The target is a HEPN domain-containing protein from Cyanobacteriota.

Target sequence (residues unprefixed below): MTPEQQRLLEKAERSLQAAEELNQKGFAEFAASRGYYAMFYIATAFLEGEGLAYSKHSAVIAAFGERFARPQRVPREFHRYLIDAERTRLRGDYNTDPNITQADADQIIQRTIEILNFAKANIDSLSP

Starting antibody Fv (heavy chain H:, light chain L:, each numbered sequentially): VH: EVQLVQSGAEVKKPGESLKISCKGSGYKFTDSNIGWVRQMPGKGLEWMGIIFTGIGFTRYSPSFQGQVTISADKSITTAYLQWSSLKASDTAMYYCARDYSSEDTDGLDLWGQGTLVTVSS VL: DIVMTQTPLSSPVTLGQPASISCRSSQSLLYYDDIYDLSWLQQRPGQPPRLLIYEASKRASGVPDRFSGSGAGTDFTLKISRVEAEDVGVYYCMQNLESPYTFGGGTKVEIK

The predicted pose of the binder on its target:
């Protein structure tokens, strides 16, 4: 694991912790946002292992899908989880009435836990 | 030739262990994954689980979690399905299938010939 | 789990006539960018399953062009334009959008 991959996974872990606290305190839309960023950092860590970096969120999500999920190097649903979480984050960031519930944020948090656990156990086996 | 070749039919008693094999050849084994599918006599298909052959990660259908073990040995391009203690209800045909995605295919695109497992007293 | 519902259960067909098989999923099978993770499998009597159609509409290598798949969202169709004797068997739809992969109950195609 590269130092940058390690930093990205640590940042994902901190973002997940923030999401959990925010949701417990009734800030579901902000919890969903932190959960998305946790997934985003994990996807970035996978791409870093291939020497890839992107400035746009959409490029990171697309590249993760094409390089890892589509060829089934990771479970394919991880790509959909990331897409769904970004959609929810965008709804919360740009909508004055986002209608994001605690249950919505809990789903993102549980999916993030799954992806983070997978990455911690397997990301070194996926490095070139 | 690209193929999956499974081990032969098995006749077992309840409580016995069993490990059946699926050998891939004619392609790079670690470029795809291996899934296992059960077909009970006269019934449809049931996905049991998958092994990511490059990394050894396994995932099971909830119906089979804790009931079987999926493994692989990539040095001999072989996946395995095993039971620690067979039941009569395990009597079925078991298929391995390659789970592969490319420009020209997706999903369970290559199937082994099947291994019939019969469990009776 | 995604539930796959297949109809009809049995499709007796006169040789040379068309057959149509329907598959409905309990949720959209859209992966992204108009790609649907829906496959059609053929199982001839006494044989393993064989991939016919992937991504809802794409024919696998070596599959005759009398087989076609269509559909989107939750509703998918496999068509055989002119049934031949070798087409006898059971046809399954399958989703590979998410784990666990799930299958339709099967449609038996037979010559009447």

All structures and binding effects here are computed predictions, not measurements.

## Round 1

H:Phe57 rests on Pro75 and Phe118, H:Tyr100 grazes Gln72, and L:Glu98 salt-bridges Arg80. Does H:F57L + H:Y100L + L:E98Q send predicted binding up or down, or leave it flat?

Far down. No reliable pose emerges, so the lost ring contacts and charge pair are only suspected causes. The starting design remains the current lead.

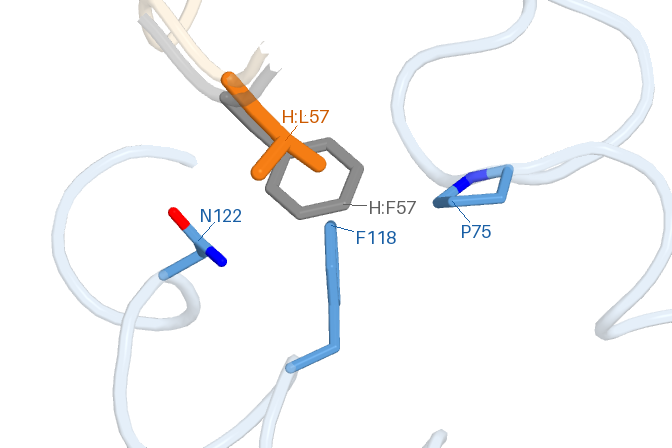
H:F57L near Pro75 and Phe118, with the old side chain gray, the new one orange and target residues blue. These views use one predicted model apiece and draw its polar contacts as dashes; the text goes by what most predictions agree on, which may be fewer bonds.

## Round 2

H:Ile55 nestles against Phe118, Asn122, Ser125 and Leu126, L:Leu97 contacts Arg80, and L:Ser99 brushes Glu77. Is H:I55M + L:L97D + L:S99R a predicted improvement or regression?

A large regression. The model cannot place this variant with confidence. Disturbing isoleucine's fit on a partly hydrophobic patch is one possible cause.

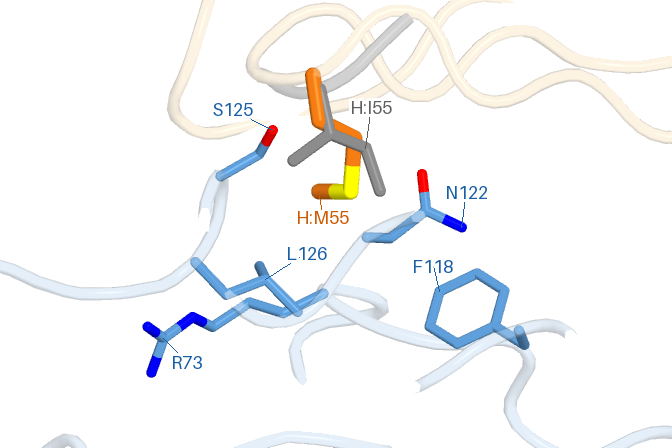
H:I55M, overlaid on the earlier pose, near Phe118 and Leu126.

## Round 3

H:Asp99 hydrogen-bonds to Gln72, which H:Tyr100 grazes, and L:Asp37 salt-bridges Arg76. If we make H:D99L + H:Y100E + L:D37T, do we lose predicted affinity?

No, it stays about level, though the swaps are not kept. The new residues make little contact. However, H:Ser101 trades its bond to the Arg70 backbone for contacts with Pro71 and Arg76, and L:Tyr31 reaches Arg76, which may compensate.

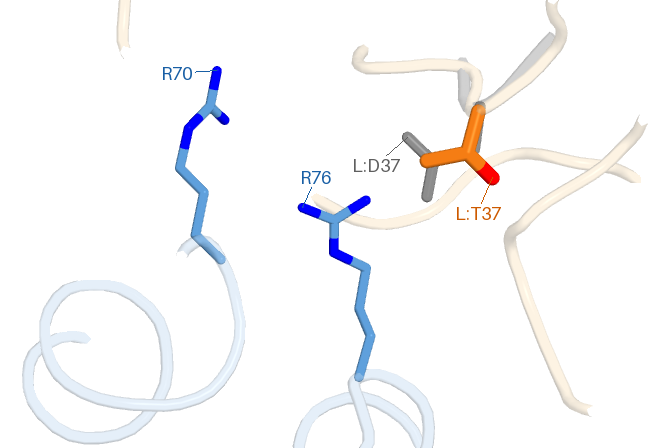
L:D37T beside Arg70 and Arg76.

## Round 4

L:Tyr31 lies against His79 and hydrogen-bonds to it, while L:Asn96 skims Arg76. Is L:Y31N + L:N96Y predicted to strengthen or weaken binding?

To weaken it greatly. There is no trustworthy pose to inspect, but asparagine is probably too small to replace the ring against His79.

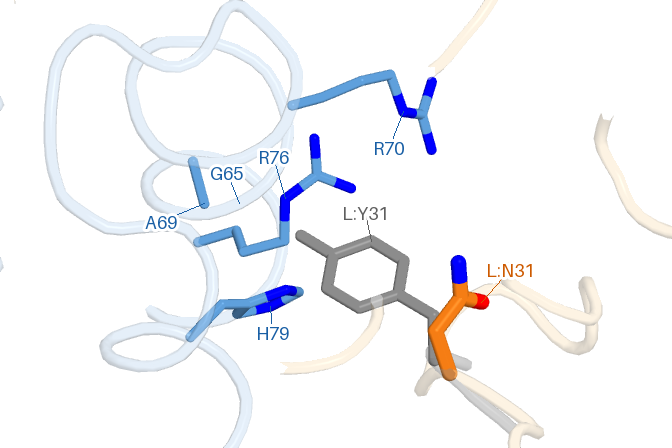
L:Y31N near Arg76 and His79.

## Round 5

H:Phe52 covers the target loop from Gln72 to Pro75, and L:Ile35 just reaches Arg70. With H:F52S + L:I35W, is modelled binding up, down or flat?

Sharply down, with no dependable pose. Serine likely leaves the loop uncovered, though the bulky tryptophan could also interfere.

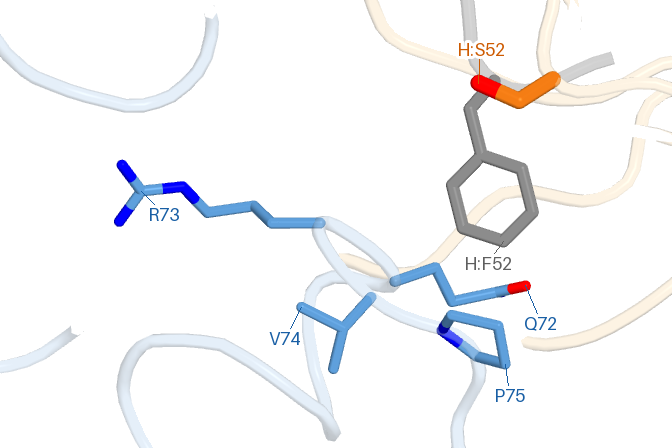
H:F52S beside Gln72, Arg73, Val74 and Pro75.

## Round 6

L:Asn96 lightly touches Arg76, and L:Tyr101 hydrogen-bonds to Gln72. Should we expect an improvement or a regression from L:N96Y + L:Y101V?

A regression. L:Tyr96 settles against Arg76, but L:Val101 has no lasting contact. The added packing apparently fails to repay the lost bond to Gln72.

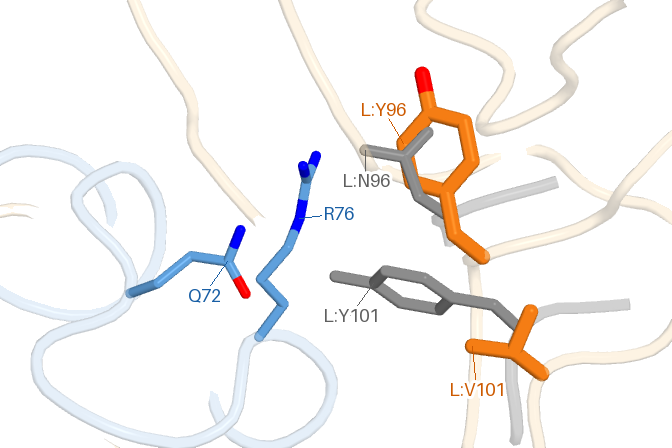
L:N96Y + L:Y101V with Gln72 and Arg76.

## Round 7

L:Tyr31 engages His79, L:Leu97 leans on Arg80, and L:Ser99 brushes Glu77. Does L:Y31W + L:L97F + L:S99D cost predicted affinity?

Yes, a great deal. L:Trp31 spreads over Ala69, Arg70, Arg76 and His79, and L:Phe97 keeps the Arg80 contact, but L:Asp99 sits close to Glu77. Repulsion between those acids is a plausible cause, although no swap is tested alone.

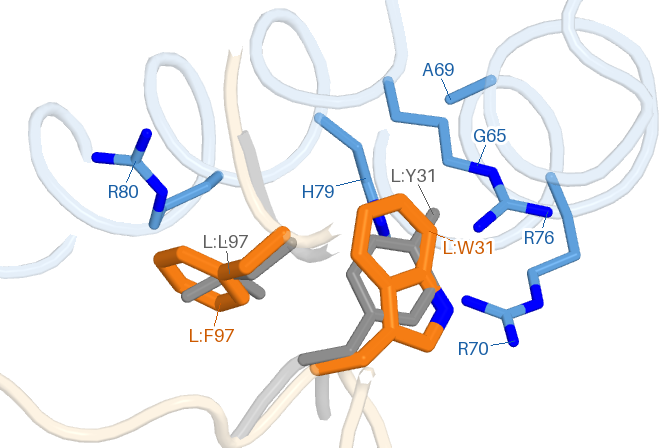
L:Y31W + L:L97F near Arg76, His79 and Arg80.

## Round 8

H:Asp106 salt-bridges Arg76, and L:Tyr31 holds His79. Is H:D106Y + L:Y31N expected to strengthen or weaken binding?

To weaken it. H:Tyr106 meets Arg76 through packing and a hydrogen bond, L:Asn31 loses steady contact, and L:Tyr101 releases Gln72. Giving up both a charge pair and the ring on His79 probably outweighs the new contacts.

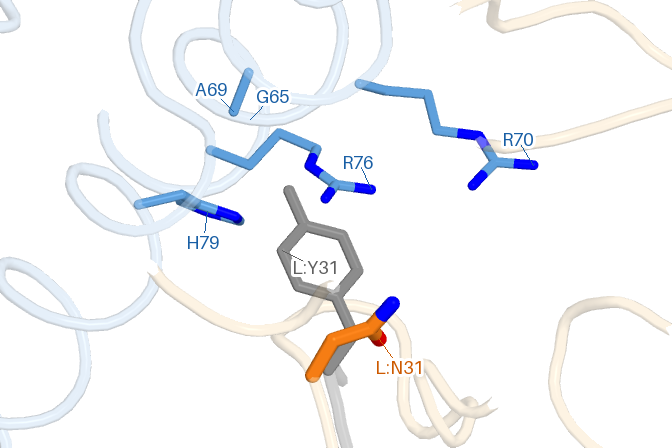
L:Y31N with Ala69, Arg70 and His79.

## Round 9

H:Ser101 hydrogen-bonds to the backbone of Arg70. Does H:S101Y move predicted binding up or down, or leave it flat?

Up, and this variant becomes the current lead. H:Tyr101 gives up the bond to lie across Arg70 and Pro71, while L:Tyr31 also gains contact with Arg70. Proline's ring and arginine's long side chain offer surfaces that an aromatic ring likely covers better than serine can.

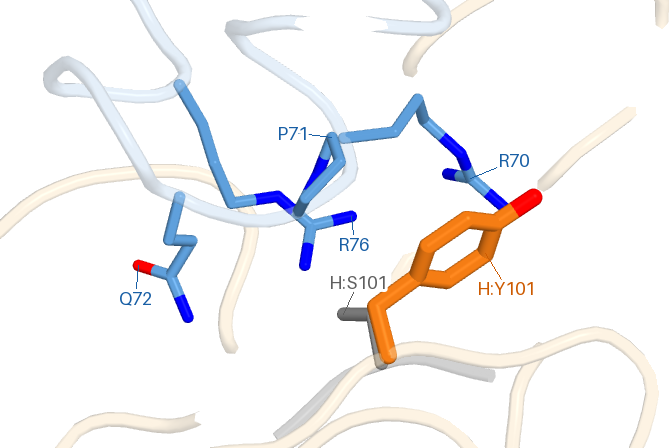
H:S101Y beside Arg70 and Pro71.

## Round 10

H:Arg59 rests on Pro75 and salt-bridges Glu77 and Glu114. Is H:R59Y a predicted improvement or regression over the current lead?

A regression. Tyrosine offers only a hydrogen bond to Glu77. This acidic pair seems to prefer a positive side chain that can span both partners.

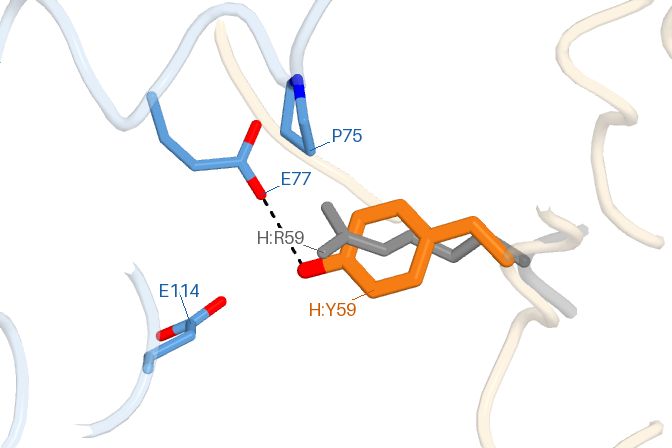
H:R59Y with Pro75, Glu77 and Glu114.

## Round 11

H:Ile50 grazes Gln72, and H:Tyr101 covers Arg70 and Pro71. If we make H:I50P + H:Y101S, do we lose modelled affinity?

Yes, it falls steeply. H:Ser101 regains its bond to the Arg70 backbone but surrenders the helpful ring. H:Pro50 makes no stable contact and may add to the damage by straining the binder's backbone.

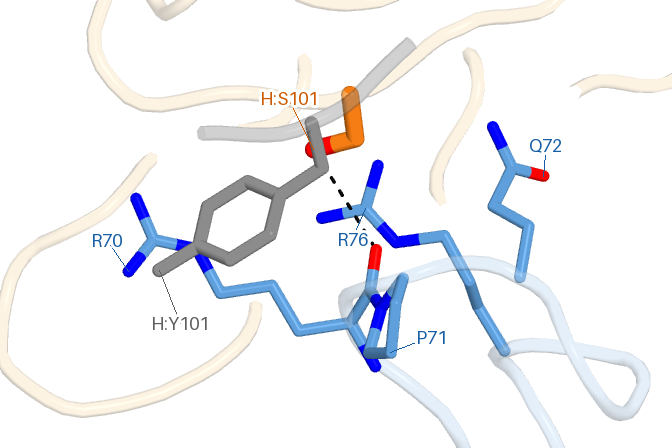
H:Y101S beside Arg70 and Pro71.

## Round 12

H:Asp99 hydrogen-bonds to Gln72, while L:Tyr31 bonds to His79 and lies against Arg70, His79 and Arg80. Is H:D99Y + L:Y31N predicted to strengthen or weaken binding?

To weaken it severely. H:Tyr99 contacts Gln72 and hydrogen-bonds to Arg76, but L:Asn31 disengages and L:Leu97 leaves Arg80. This third setback involving L:Y31N suggests that the ring matters, though each includes another swap.

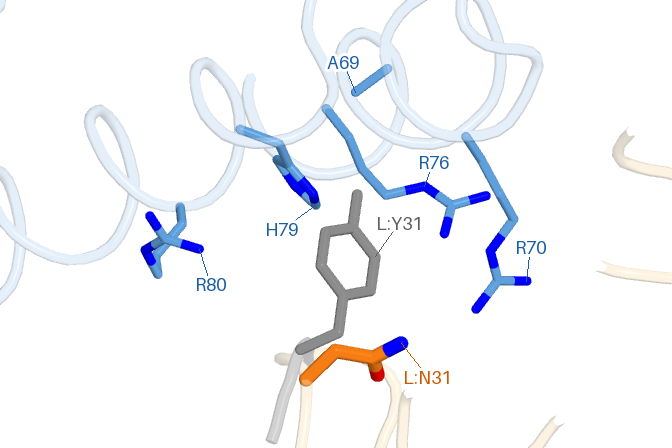
L:Y31N near Arg70, His79 and Arg80.

## Round 13

H:Phe52 covers Gln72 through Pro75, L:Tyr31 contacts Arg70, His79 and Arg80, and L:Asp33 has no regular target partner. With H:F52Y + L:Y31W + L:D33K, is computed binding up, down or flat?

Up, and all three swaps enter the current lead. L:Trp31 spans Gly65, Ala69, Arg70, Arg76 and His79, H:Tyr52 retains the loop except Arg73, and L:Lys33 stays unengaged. H:Asp106 gains a salt bridge to Arg70, while L:Leu97 leaves Arg80.

Tryptophan's broader face may explain the gain, though it cannot take sole credit. Its presence here also suggests that the accompanying swaps were the trouble in round 7.

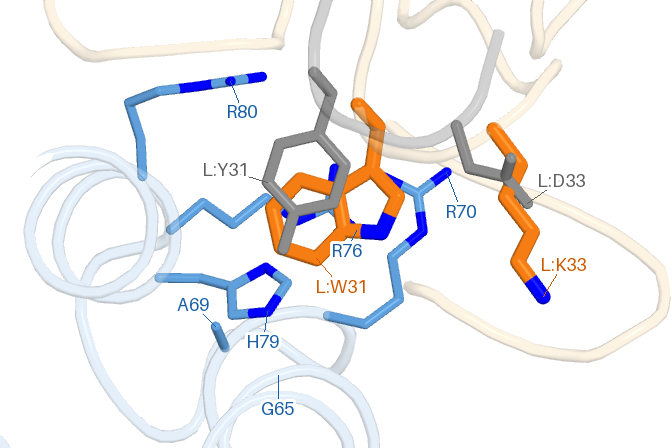
L:Y31W + L:D33K with Ala69, Arg70, Arg76 and His79.

## Round 14

H:Thr105 makes no lasting contact, while L:Asn96 and L:Leu97 skim Arg76. Is H:T105V + L:N96R + L:L97F an improvement or a regression in predicted binding?

A large regression. H:Val105 stays unengaged and L:Phe97 reaches Arg80. L:Arg96 makes a backbone hydrogen bond to Arg76 but brings like charges together, and L:Asp37 loses a salt bridge to Arg70. Extra positive charge probably suits this basic patch poorly.

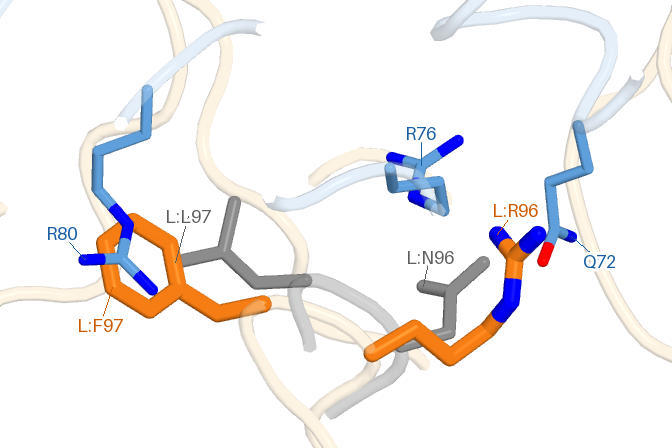
L:N96R + L:L97F near Arg76 and Arg80.

## Round 15

H:Gly54 has no consistent target contact, and H:Asp99 hydrogen-bonds to Gln72. If we make H:G54E + H:D99S, do we lose predicted affinity?

No, we gain it, and both swaps join the current lead. H:Glu54 salt-bridges Arg73, rests on Leu126 and hydrogen-bonds to the Ser127 backbone. H:Ser99 preserves the bond to Gln72. The pair likely benefits from reaching new partners while keeping an old one.

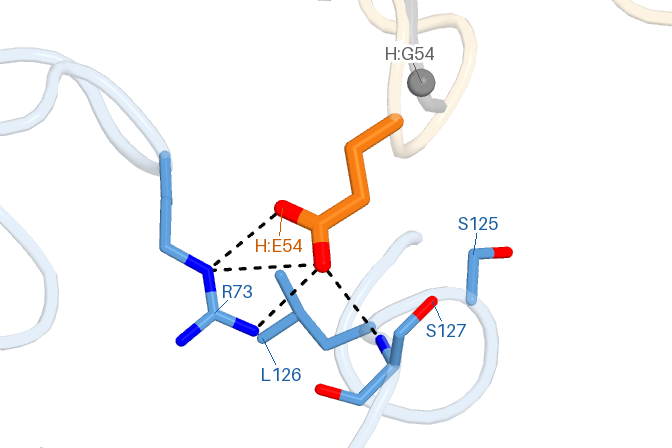
H:G54E with Arg73, Leu126 and Ser127.

## Round 16

H:Tyr52 covers Gln72, Val74 and Pro75, H:Ile55 occupies the patch around Phe118, and H:Asp106 salt-bridges Arg70 and Arg76. Is H:Y52R + H:I55E + H:D106N predicted to strengthen or weaken binding?

To weaken it greatly. H:Arg52 presses against the like-charged Arg73, H:Glu55 loses Phe118 and Asn122, and H:Asn106 scarcely reaches either arginine. H:Glu54 also loses its contacts. Poorer charge matching and lost hydrophobic packing probably both contribute.

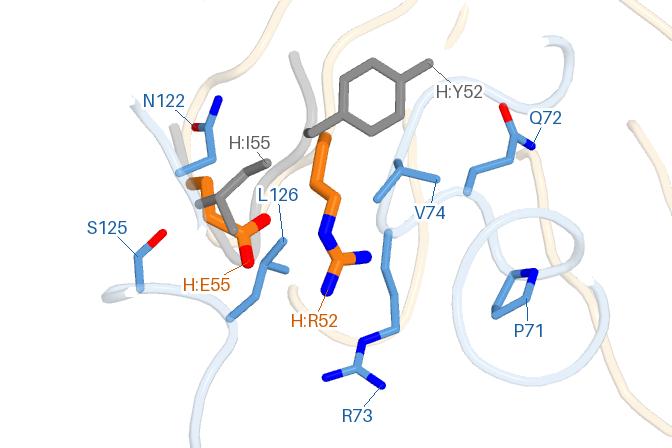
H:Y52R + H:I55E near Arg73, Ser125 and Leu126.

## Round 17

H:Asp106 pairs with both Arg70 and Arg76. Does H:D106E send predicted binding up or down, or leave it flat?

Far down. H:Glu106 keeps both salt bridges and adds packing against Arg70, so its own contacts do not explain the drop. Elsewhere, L:Glu98 and L:Ser99 lose their hold on Glu77, suggesting that the longer side chain shifts the binder's seating.

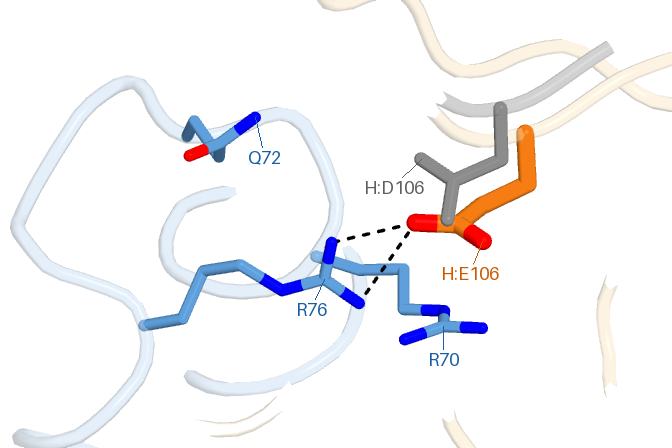
H:D106E with Arg70 and Arg76.

## What the predictions favor

The best design comes from round 15 and is predicted to bind far better than the start, with a confidently modelled interface. It carries H:F52Y + H:G54E + H:D99S + H:S101Y + L:Y31W + L:D33K.

Final sequence: VH: EVQLVQSGAEVKKPGESLKISCKGSGYKFTDSNIGWVRQMPGKGLEWMGIIYTEIGFTRYSPSFQGQVTISADKSITTAYLQWSSLKASDTAMYYCARSYYSEDTDGLDLWGQGTLVTVSS VL: DIVMTQTPLSSPVTLGQPASISCRSSQSLLWYKDIYDLSWLQQRPGQPPRLLIYEASKRASGVPDRFSGSGAGTDFTLKISRVEAEDVGVYYCMQNLESPYTFGGGTKVEIK

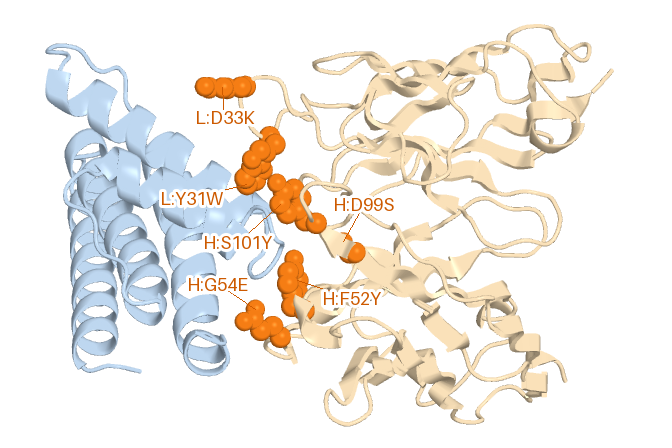
The final complex, with the target pale blue, the binder pale orange and changed side chains as orange spheres.

The predictions favor aromatic cover from Ala69 to His79: H:Tyr101 on Arg70 and Pro71, a ring at H:52 along Gln72 to Pro75, and a large ring at L:31 by His79. Of these, only H:Tyr101 is tested alone. The best design also keeps hydrophobic H:Ile55 and H:Phe57 against Phe118, and hydrogen bonds to Gln72 from H:Asn33, H:Ser99 and L:Tyr101, although H:99 tolerates some change.

They also favor complementary charges: H:Asp106 at Arg70 and Arg76, H:Glu54 at Arg73, L:Glu98 at Arg80, and H:Arg59 at Glu77 and Glu114.

They argue against shrinking the contacting rings, placing an acid beside Glu77, or placing arginine beside Arg73 or Arg76. Length matters alongside charge, since at H:106 even glutamate is predicted to be a poor substitute for aspartate.